Mutations in an antibody Fv against a bacterial DUF465 protein

The target is a bacterial DUF465 domain-containing protein: MATLARSCVLLIPPTAKQEDATMQSAHLTALEAKHATLDRQISVETHRPAPDQSLLSSLKKRKLQVKQEISSL

The starting Fv, with its heavy and light chains each numbered sequentially: VH: QVQLVQSGAEVKKPGSSVKVSCKASGGNFSYDRIHWVRQAPGQGLEWIGRIIHVHDITNYNQKFKGRATITADKSTSTAYMELSSLRSEDTAVYYCARTTEEHFLYVRYWGQGTLVTVSS VL: QIQLTQSPSSLSASVGDRVTITCSASSSVKYIYWYQQKPGKAPKAWIYYTSNLASGVPSRFSGSGSGTDYTLTISSLQPEDFATYYCQQNYKGIFTFGGGTKVEIK

Modelled complex:
């Protein structure tokens, strides 16, 4: 006899565009977190009695790179 | 509730400058991006630039680089766009426009617009 | 610099007609965004990420496309759909708008 296929609800998976947009938002969020971490590290080192200037230079360069990535989004 | 309220219409002479303000309410002003877009009479939309205030990041349409300056003041939740060396071709309605951190690739909210008229 | 060309620049159609507006990019883009603007008013976000309707947008609107060719379709034109529609893209923090398509109701 007749087989009745019952798909009352078709779950539509996220489109590739929706998945890419979610990854773009997550990427921006990760960059913001990285920037905040670098800010904190620079602040801590700046307030030490004898700040390590080589470390500060490295941290500031890294922070600028992250900022440039945020700017391009 | 997000709102963008702009300063009033301006009439300017060629060679002068104009500074339009955009007071934002609601949302996260520091991380939301404020864009400026203009529309000459009977014409389409033209992107001027944007600011990401928390990072002091600005980007400009190359056409306006050197003439446009976009700033923001967190204490008043107000963004500004200043355009210098005005010409008659700068006559337009100037819009501030806001993207959100989650949806940063397109404008979610628009101000009411500010008519700037440049005439001698 | 990516340029967006909209076609047609204007059209006139009857209530109930199917209307299709195109947006062509000078090189491949990932997403197109659409705005509706009525005379004397600021634009409104209408379609985002190519095919998602903004809040409050009637289901007769749809967006589609990929690569360089994108469309906005109104399945059954209504009097309140009279407006100018703009497409937009983002590339490396730079927004570009299309020239607009004015939709008039006969």
């Amino acid at each position: 006899m007749a087989t009745l296929a019952r798909s009352c609800v078709l779950l539509i998976p996220p489109t590739a565009k929706q998945e890419d947009a979610t990854m773009q938002s997550a990427h921006l969020t990760a960059l913001e977190a990285k920037h905040a971490t670098l800010d904190r590290q620079i602040s801590v080192e700046t307030h030490r009695p004898a700040p390590d200037q080589s470390l500060l230079s490295s941290l500031k360069k890294r922070k600028l790179q992250v900022k440039q990535e945020i700017s391009s989004l | 509730q997000v709102q963008l309220v702009q300063s009033g219409a301006e009439v300017k002479k060629p060679g002068s400058s104009v500074k339009v303000s955009c007071k934002a309410s609601g949302g996260n002003f520091s991380y939301d991006r404020i864009h400026w877009v203009r529309q000459a009479p009977g014409q389409g939309l033209e992107w001027i630039g944007r600011i990401i205030h928390v990072h002091d990041i600005t980007n400009y349409n190359q056409k306006f680089k050197g003439r446009a300056t976009i700033t923001a003041d967190k204490s008043t939740s107000t963004a500004y766009m200043e355009l210098s060396s005005l010409r008659s071709e700068d006559t337009a309605v100037y819009y501030c426009a806001r993207t959100t951190e989650e949806h940063f690739l397109y404008v979610r909210y628009w101000g009411q617009g500010t008519l700037v008229t440049v005439s001698s | 610099q990516i340029q967006l060309t909209q076609s047609p620049s204007s059209l006139s159609a009857s209530v109930g007609d199917r209307v299709t507006i195109t947006c062509s990019a000078s090189s491949s883009v990932k997403y197109i965004y659409w705005y509706q603007q009525k005379p004397g008013k600021a634009p409104k976000a209408w379609i985002y990420y190519t095919s998602n309707l903004a809040s409050g947008v009637p289901s007769r609107f749809s967006g589609s496309g990929s690569g360089t060719d994108y469309t906005l379709t109104i399945s059954s034109l209504q009097p309140e759909d009279f407006a100018t529609y703009y497409c937009q893209q983002n590339y490396k923090g730079i927004f570009t708008f299309g020239g607009g398509t004015k939709v008039e109701i006969k």

Every structure and every effect on binding here is a computer prediction, not a measurement.

Q: Is it true that heavy R50->Y would leave binding to the target unaffected?

A: No, predicted binding drops sharply, and the starting design stays. In CDR-H2, heavy R50 hydrogen-bonds to the backbone of target S71 and L73, at the very end of that chain. With tyrosine, the complex cannot be modelled reliably. Arginine offers several hydrogen-bond donors on a long, flexible arm, which a stiff ring with one hydroxyl probably cannot replace.

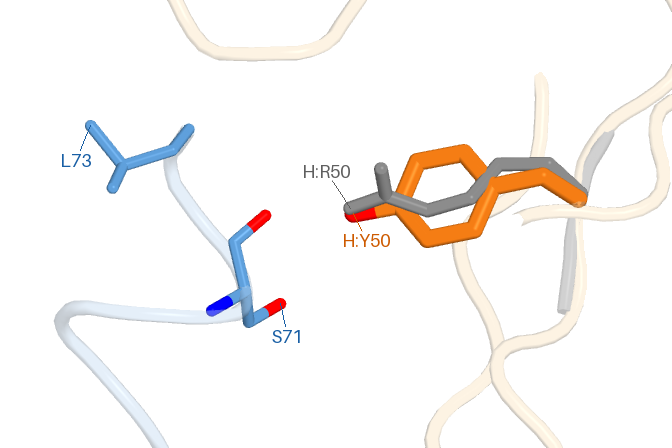
Heavy R50->Y laid onto the earlier pose, with the old side chain gray, the new one orange, and target S71 and L73 blue. Dashes in these pictures mark polar contacts in a single prediction; the discussion ignores those that don't recur across predictions.

Q: Is the light Y49->L variant a stronger binder?

A: No, it is predicted to bind about as well, so tyrosine stays. Both side chains rest against target A21 from CDR-L2. Covering an alanine's methyl group apparently needs no aromatic ring.

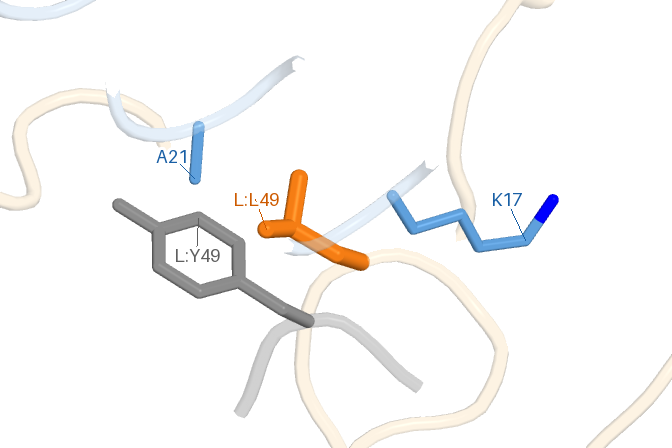
Light Y49->L beside target K17 and A21.

Q: How would you summarise the binding consequence of heavy H55->S?

A: Greatly reduced binding is predicted, and the mutation is dropped. Heavy H55, in CDR-H2, lies against target E32, H35 and I70, hydrogen-bonds to E32, and bonds through its backbone to target K67. The serine variant has no trustworthy placement on the target. Serine is probably too small to fill the space the ring occupies.

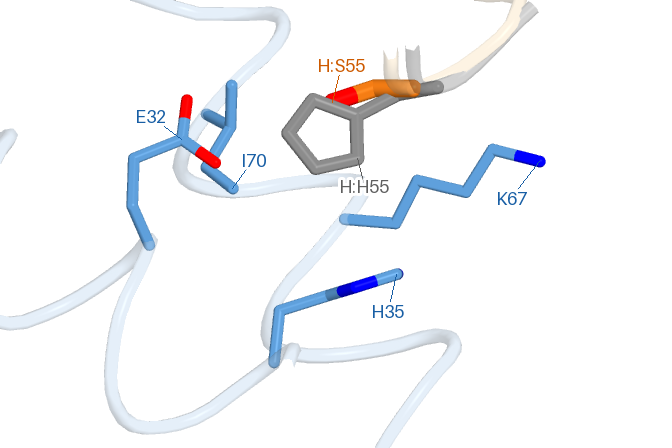
Heavy H55->S laid onto the earlier pose, among target E32, H35, K67 and I70.

Q: The claim is that heavy H55->Y binds better than the best design so far. Agree or disagree?

A: Agree, it is predicted to bind better, and it becomes the best design so far. Tyrosine keeps the packing against target E32, H35 and I70 and the backbone bond to K67, although the hydrogen bond to E32 is absent from this model. No new contact accounts for the gain, but the larger ring may fill the site more snugly.

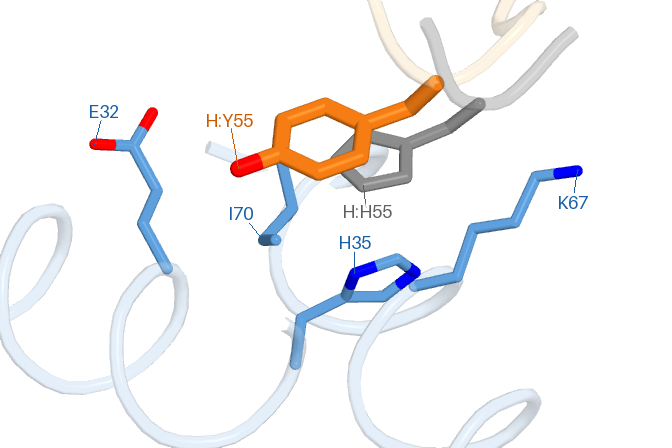
Heavy H55->Y among target E32, H35, K67 and I70.

Q: After heavy E102->R and light K92->T together, how well does this binder bind?

A: About as well as before, by prediction, and neither is kept. Before and after, heavy position 102 in CDR-H3 only grazes target S25, and light position 92 in CDR-L3 only grazes target S71 and S72. Charge may matter little at these edges, though opposing effects could also cancel.

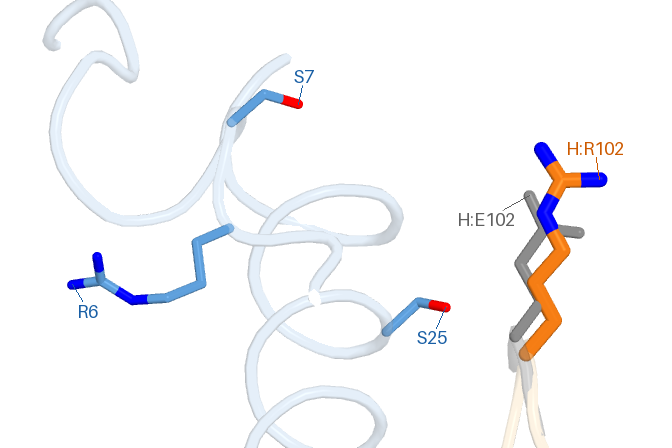
Heavy E102->R with target R6, S7 and S25.

Q: What is the expected affinity change for light K92->R?

A: None to speak of, so lysine stays. Arginine keeps the positive charge and settles against target S72, which lysine hardly reaches. Meanwhile, neighbouring light G93 loses its backbone hydrogen bond with S72, so the gain and the loss may offset each other.

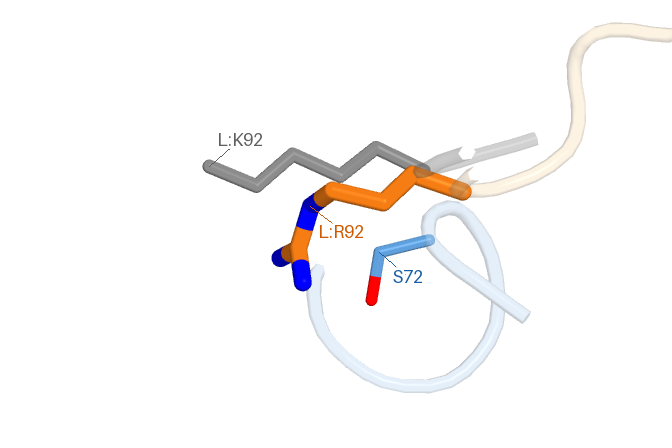
Light K92->R beside target S72.

Q: Is it true that heavy E101->R would leave binding unaffected?

A: No, computed binding rises, and the mutation is carried forward. Heavy E101, in CDR-H3, holds a negative charge close to the equally negative target E32. Arginine forms a salt bridge with E32, packs against it and target L28, and hydrogen-bonds to target T29. Turning repulsion into attraction is the likely benefit, helped by the longer side chain's reach along the helix.

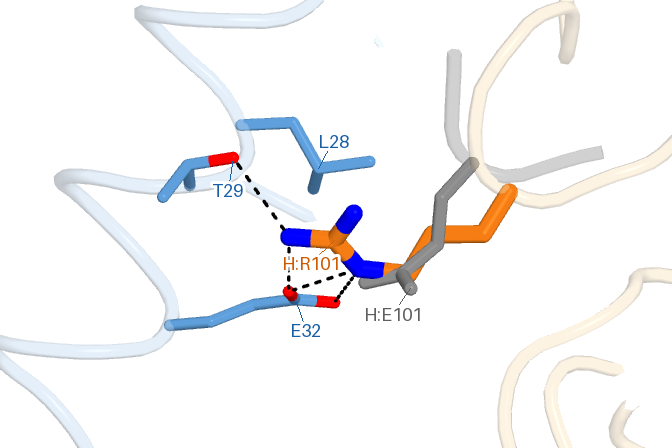
Heavy E101->R with target L28, T29 and E32.

Q: Is the variant with light Y31->I and light G93->L a stronger binder?

A: No, it is predicted to be far weaker, and both mutations are dropped. Light Y31, in CDR-L1, lies against target K17 and D20, hydrogen-bonding to D20 and the K17 backbone. Light G93, in CDR-L3, just brushes target S71, S72 and L73. The variant yields no dependable complex. Losing the tyrosine, crowding the glycine's site, or both could be responsible.

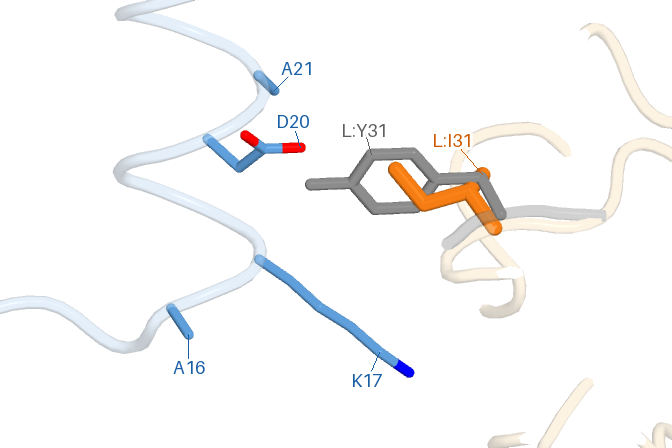
Light Y31->I laid onto the earlier pose, near target A16, K17, D20 and A21.

Q: In brief, what does light G93->N do to binding?

A: Predicted binding falls steeply, so glycine stays. Asparagine actually touches more of the target, hydrogen-bonding to the S71 backbone and packing against S72 and L73, so the contacts do not explain the loss. The loop may need glycine's small size or backbone freedom.

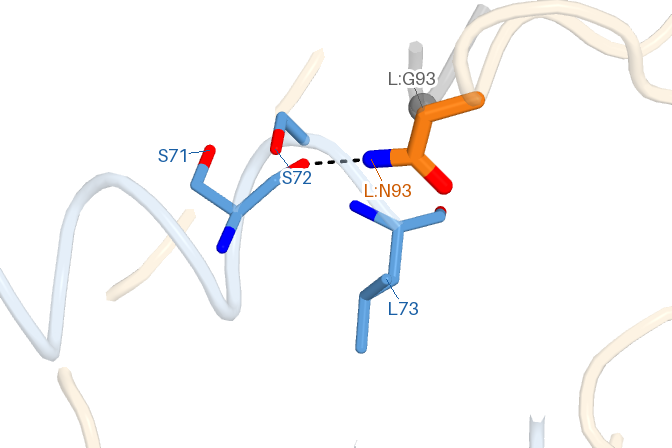
Light G93->N beside target S71, S72 and L73.

Q: Suppose someone claims that heavy Y55->F binds better than the best design so far. Agree or disagree?

A: Disagree; its modelled binding is worse, and tyrosine stays. Phenylalanine retains the packing against target E32, H35 and I70 and the backbone bond to K67, so no lost contact explains this. Only the hydroxyl is missing, which suggests that a ring with a polar group better suits the neighbourhood of E32 and H35.

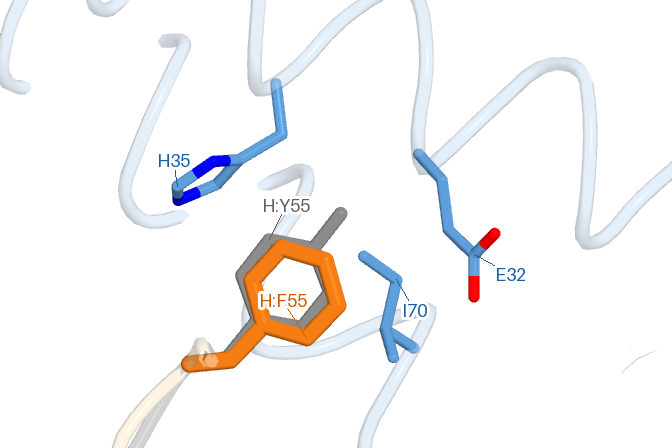
Heavy Y55->F, with the old binder laid onto the new pose, near target E32, H35 and I70.

Q: After heavy I57->V, how well does the Fv bind?

A: It is expected to bind about as well as before, and isoleucine stays. Heavy I57, in CDR-H2, rests on target K67, I70 and S71. The shorter valine gives up I70, while heavy Y55 gains packing against target K67 and heavy N59 gains a hydrogen bond to the target S71 backbone. These adjustments may make up for the missing carbon.

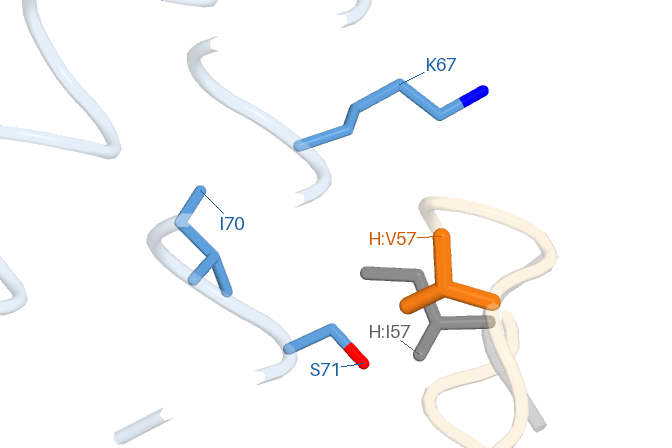
Heavy I57->V with target K67, I70 and S71.

Q: What affinity change is expected for heavy T58->I together with heavy T99->S?

A: An increase is predicted, and both join the best design so far. Neither position 58 in CDR-H2 nor 99 in CDR-H3 touches the target consistently, before or after. Heavy N59 gains a hydrogen bond to the target S71 backbone, but that bond also appears in the previous trial without a net gain. The effect may be indirect, through loop shape, and neither mutation can be credited alone.

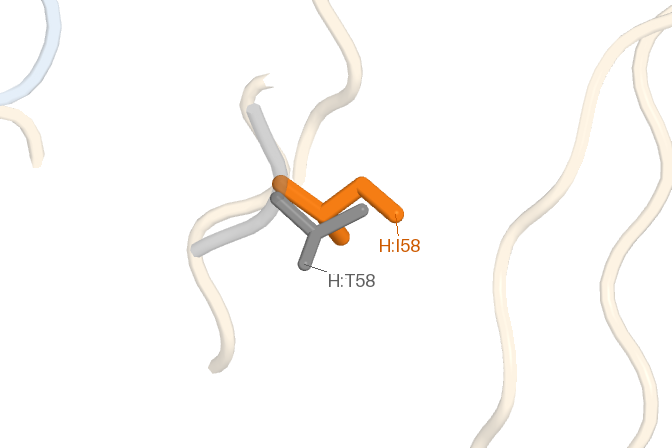
Heavy T58->I, with no target residue close enough to draw.

Q: Is it true that light S51->E would leave binding unaffected?

A: Yes, predicted binding is essentially unaffected, and serine stays. From CDR-L2, serine only skims target K17, whereas glutamate packs against it. The opposite charges form no salt bridge in the model, which may be why the closer contact earns nothing.

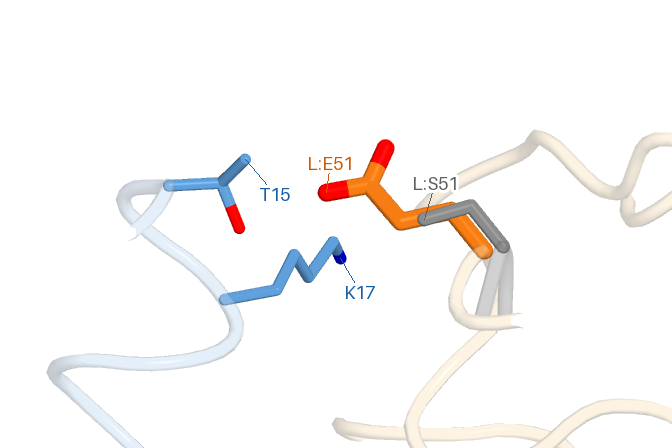
Light S51->E near target T15 and K17.

Q: Is the heavy Y31->K variant a stronger binder?

A: No, its computed binding is about the same, and it is not kept. In CDR-H1, tyrosine leans on target E32, while lysine scarcely meets it. Unlike heavy R101, this positive charge makes no salt bridge, so merely being near an acid seems insufficient.

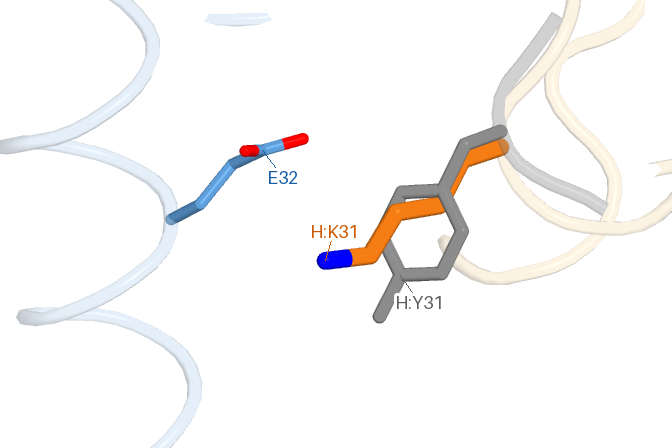
Heavy Y31->K beside target E32.

Q: How would you sum up the effect of heavy I57->T on binding?

A: Essentially unaltered binding is predicted, so isoleucine stays again. Like valine, threonine keeps target K67 and S71 and loses I70. Heavy R50 gains a hydrogen bond to target S71, and heavy Y55 gains packing against target K67. The position seems to accept a smaller branched side chain, even a polar one.

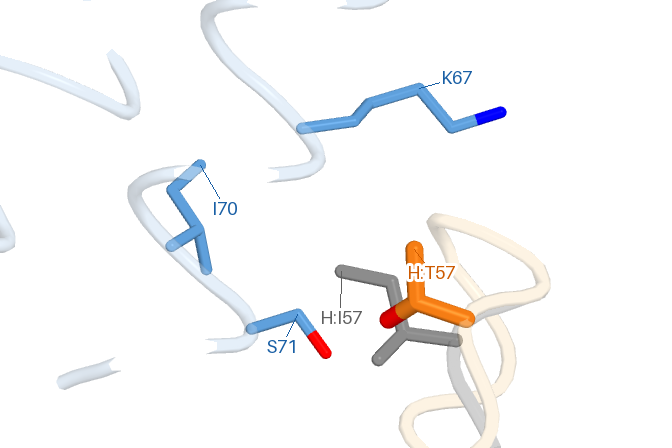
Heavy I57->T with target K67, I70 and S71.

Q: The claim is that light Y31->F binds better than the best design so far. Agree or disagree?

A: Disagree; the two are predicted to be about equal, and tyrosine stays. It packs against target K17 and D20 and hydrogen-bonds to D20 and the backbone of K17 and A21. Phenylalanine holds no lasting contact, so the contacts do not explain the tie. Those bonds may add little over the ones the same groups could make with water.

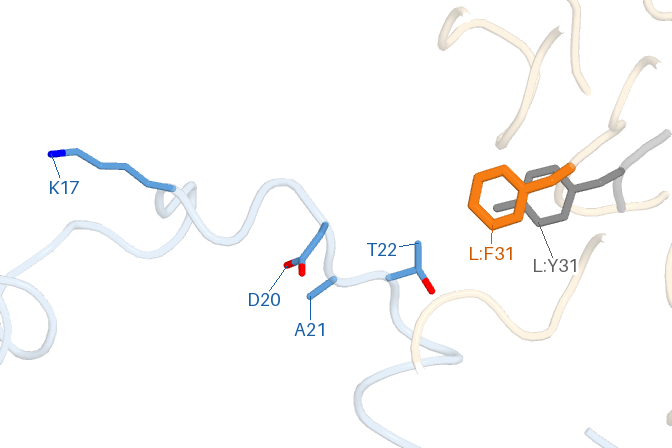
Light Y31->F near target K17, D20, A21 and T22.

Q: After heavy F104->H, how well does this binder bind?

A: Less well than before, according to the prediction, so phenylalanine stays. From CDR-H3 it packs against target Q24, L28 and L73, while histidine keeps only the leucines. Heavy R101 also loses its packing against target L28. Around the target's last three residues, heavy N59 and light N90 lose hydrogen bonds as heavy R50 and light G93 gain them. A smaller, more polar ring probably suits the two leucines less well.

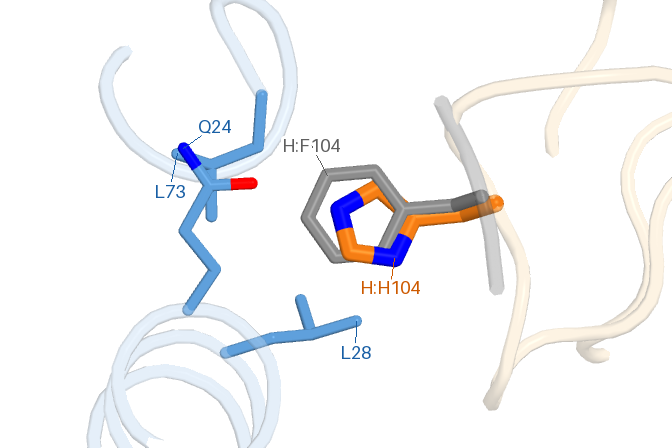
Heavy F104->H among target Q24, L28 and L73.

Q: What is the expected affinity change for heavy R50->S?

A: A large predicted decrease, and arginine stays. Heavy R50 hydrogen-bonds to the target S71 backbone, whereas serine makes no stable contact. Heavy N59 also loses its bond to S71, and light Y31 lets go of target K17. New contacts from heavy R33, heavy L105 and light Y49, to target S71, L73 and Q24 respectively, evidently do not compensate. Since tyrosine also fares badly here, arginine's combination of reach, charge and donors probably matters.

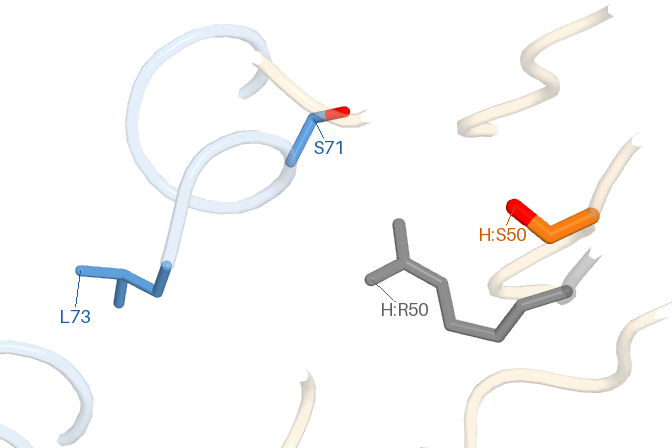
Heavy R50->S beside target S71 and L73.

The best design overall carries heavy H55->Y, T58->I, T99->S and E101->R, with the light chain unchanged. It is predicted to bind far better than the start, with moderate confidence in the modelled interface.

Its sequence is: VH: QVQLVQSGAEVKKPGSSVKVSCKASGGNFSYDRIHWVRQAPGQGLEWIGRIIHVYDIINYNQKFKGRATITADKSTSTAYMELSSLRSEDTAVYYCARSTREHFLYVRYWGQGTLVTVSS VL: QIQLTQSPSSLSASVGDRVTITCSASSSVKYIYWYQQKPGKAPKAWIYYTSNLASGVPSRFSGSGSGTDYTLTISSLQPEDFATYYCQQNYKGIFTFGGGTKVEIK

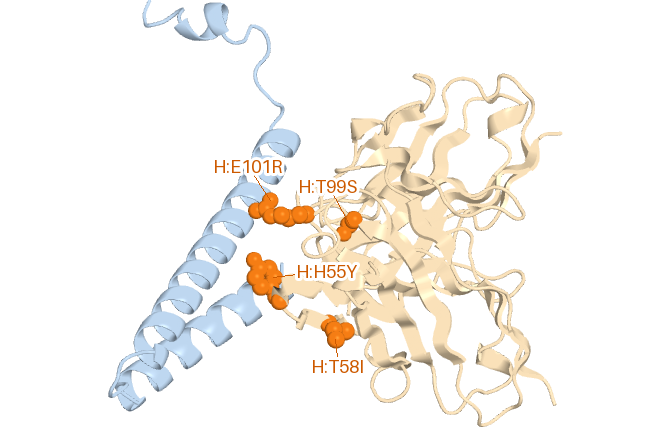
The whole final complex, with the target pale blue, the binder pale orange, and side chains that differ from the start as orange spheres.

So what does this target want from a binder? The predictions favor arginine at heavy 50, bonding to the backbone near the target's end, and arginine at heavy 101, pairing with target E32. They favor phenylalanine at heavy 104 against target Q24, L28 and L73. At heavy 55 they favor tyrosine, which lies against target E32, H35 and I70 and, in the final model, also hydrogen-bonds to E32. Heavy I58 and S99 are favored as a pair, despite making no consistent contact.

There is latitude at heavy 31 and 57 and at light 49, 51 and 92, and light 31 accepts phenylalanine. The predictions argue against replacing heavy R50, putting an acid at heavy 101, removing the ring or hydroxyl of heavy Y55, making the heavy 104 ring smaller and more polar, or exchanging light G93 for a bulkier residue such as asparagine.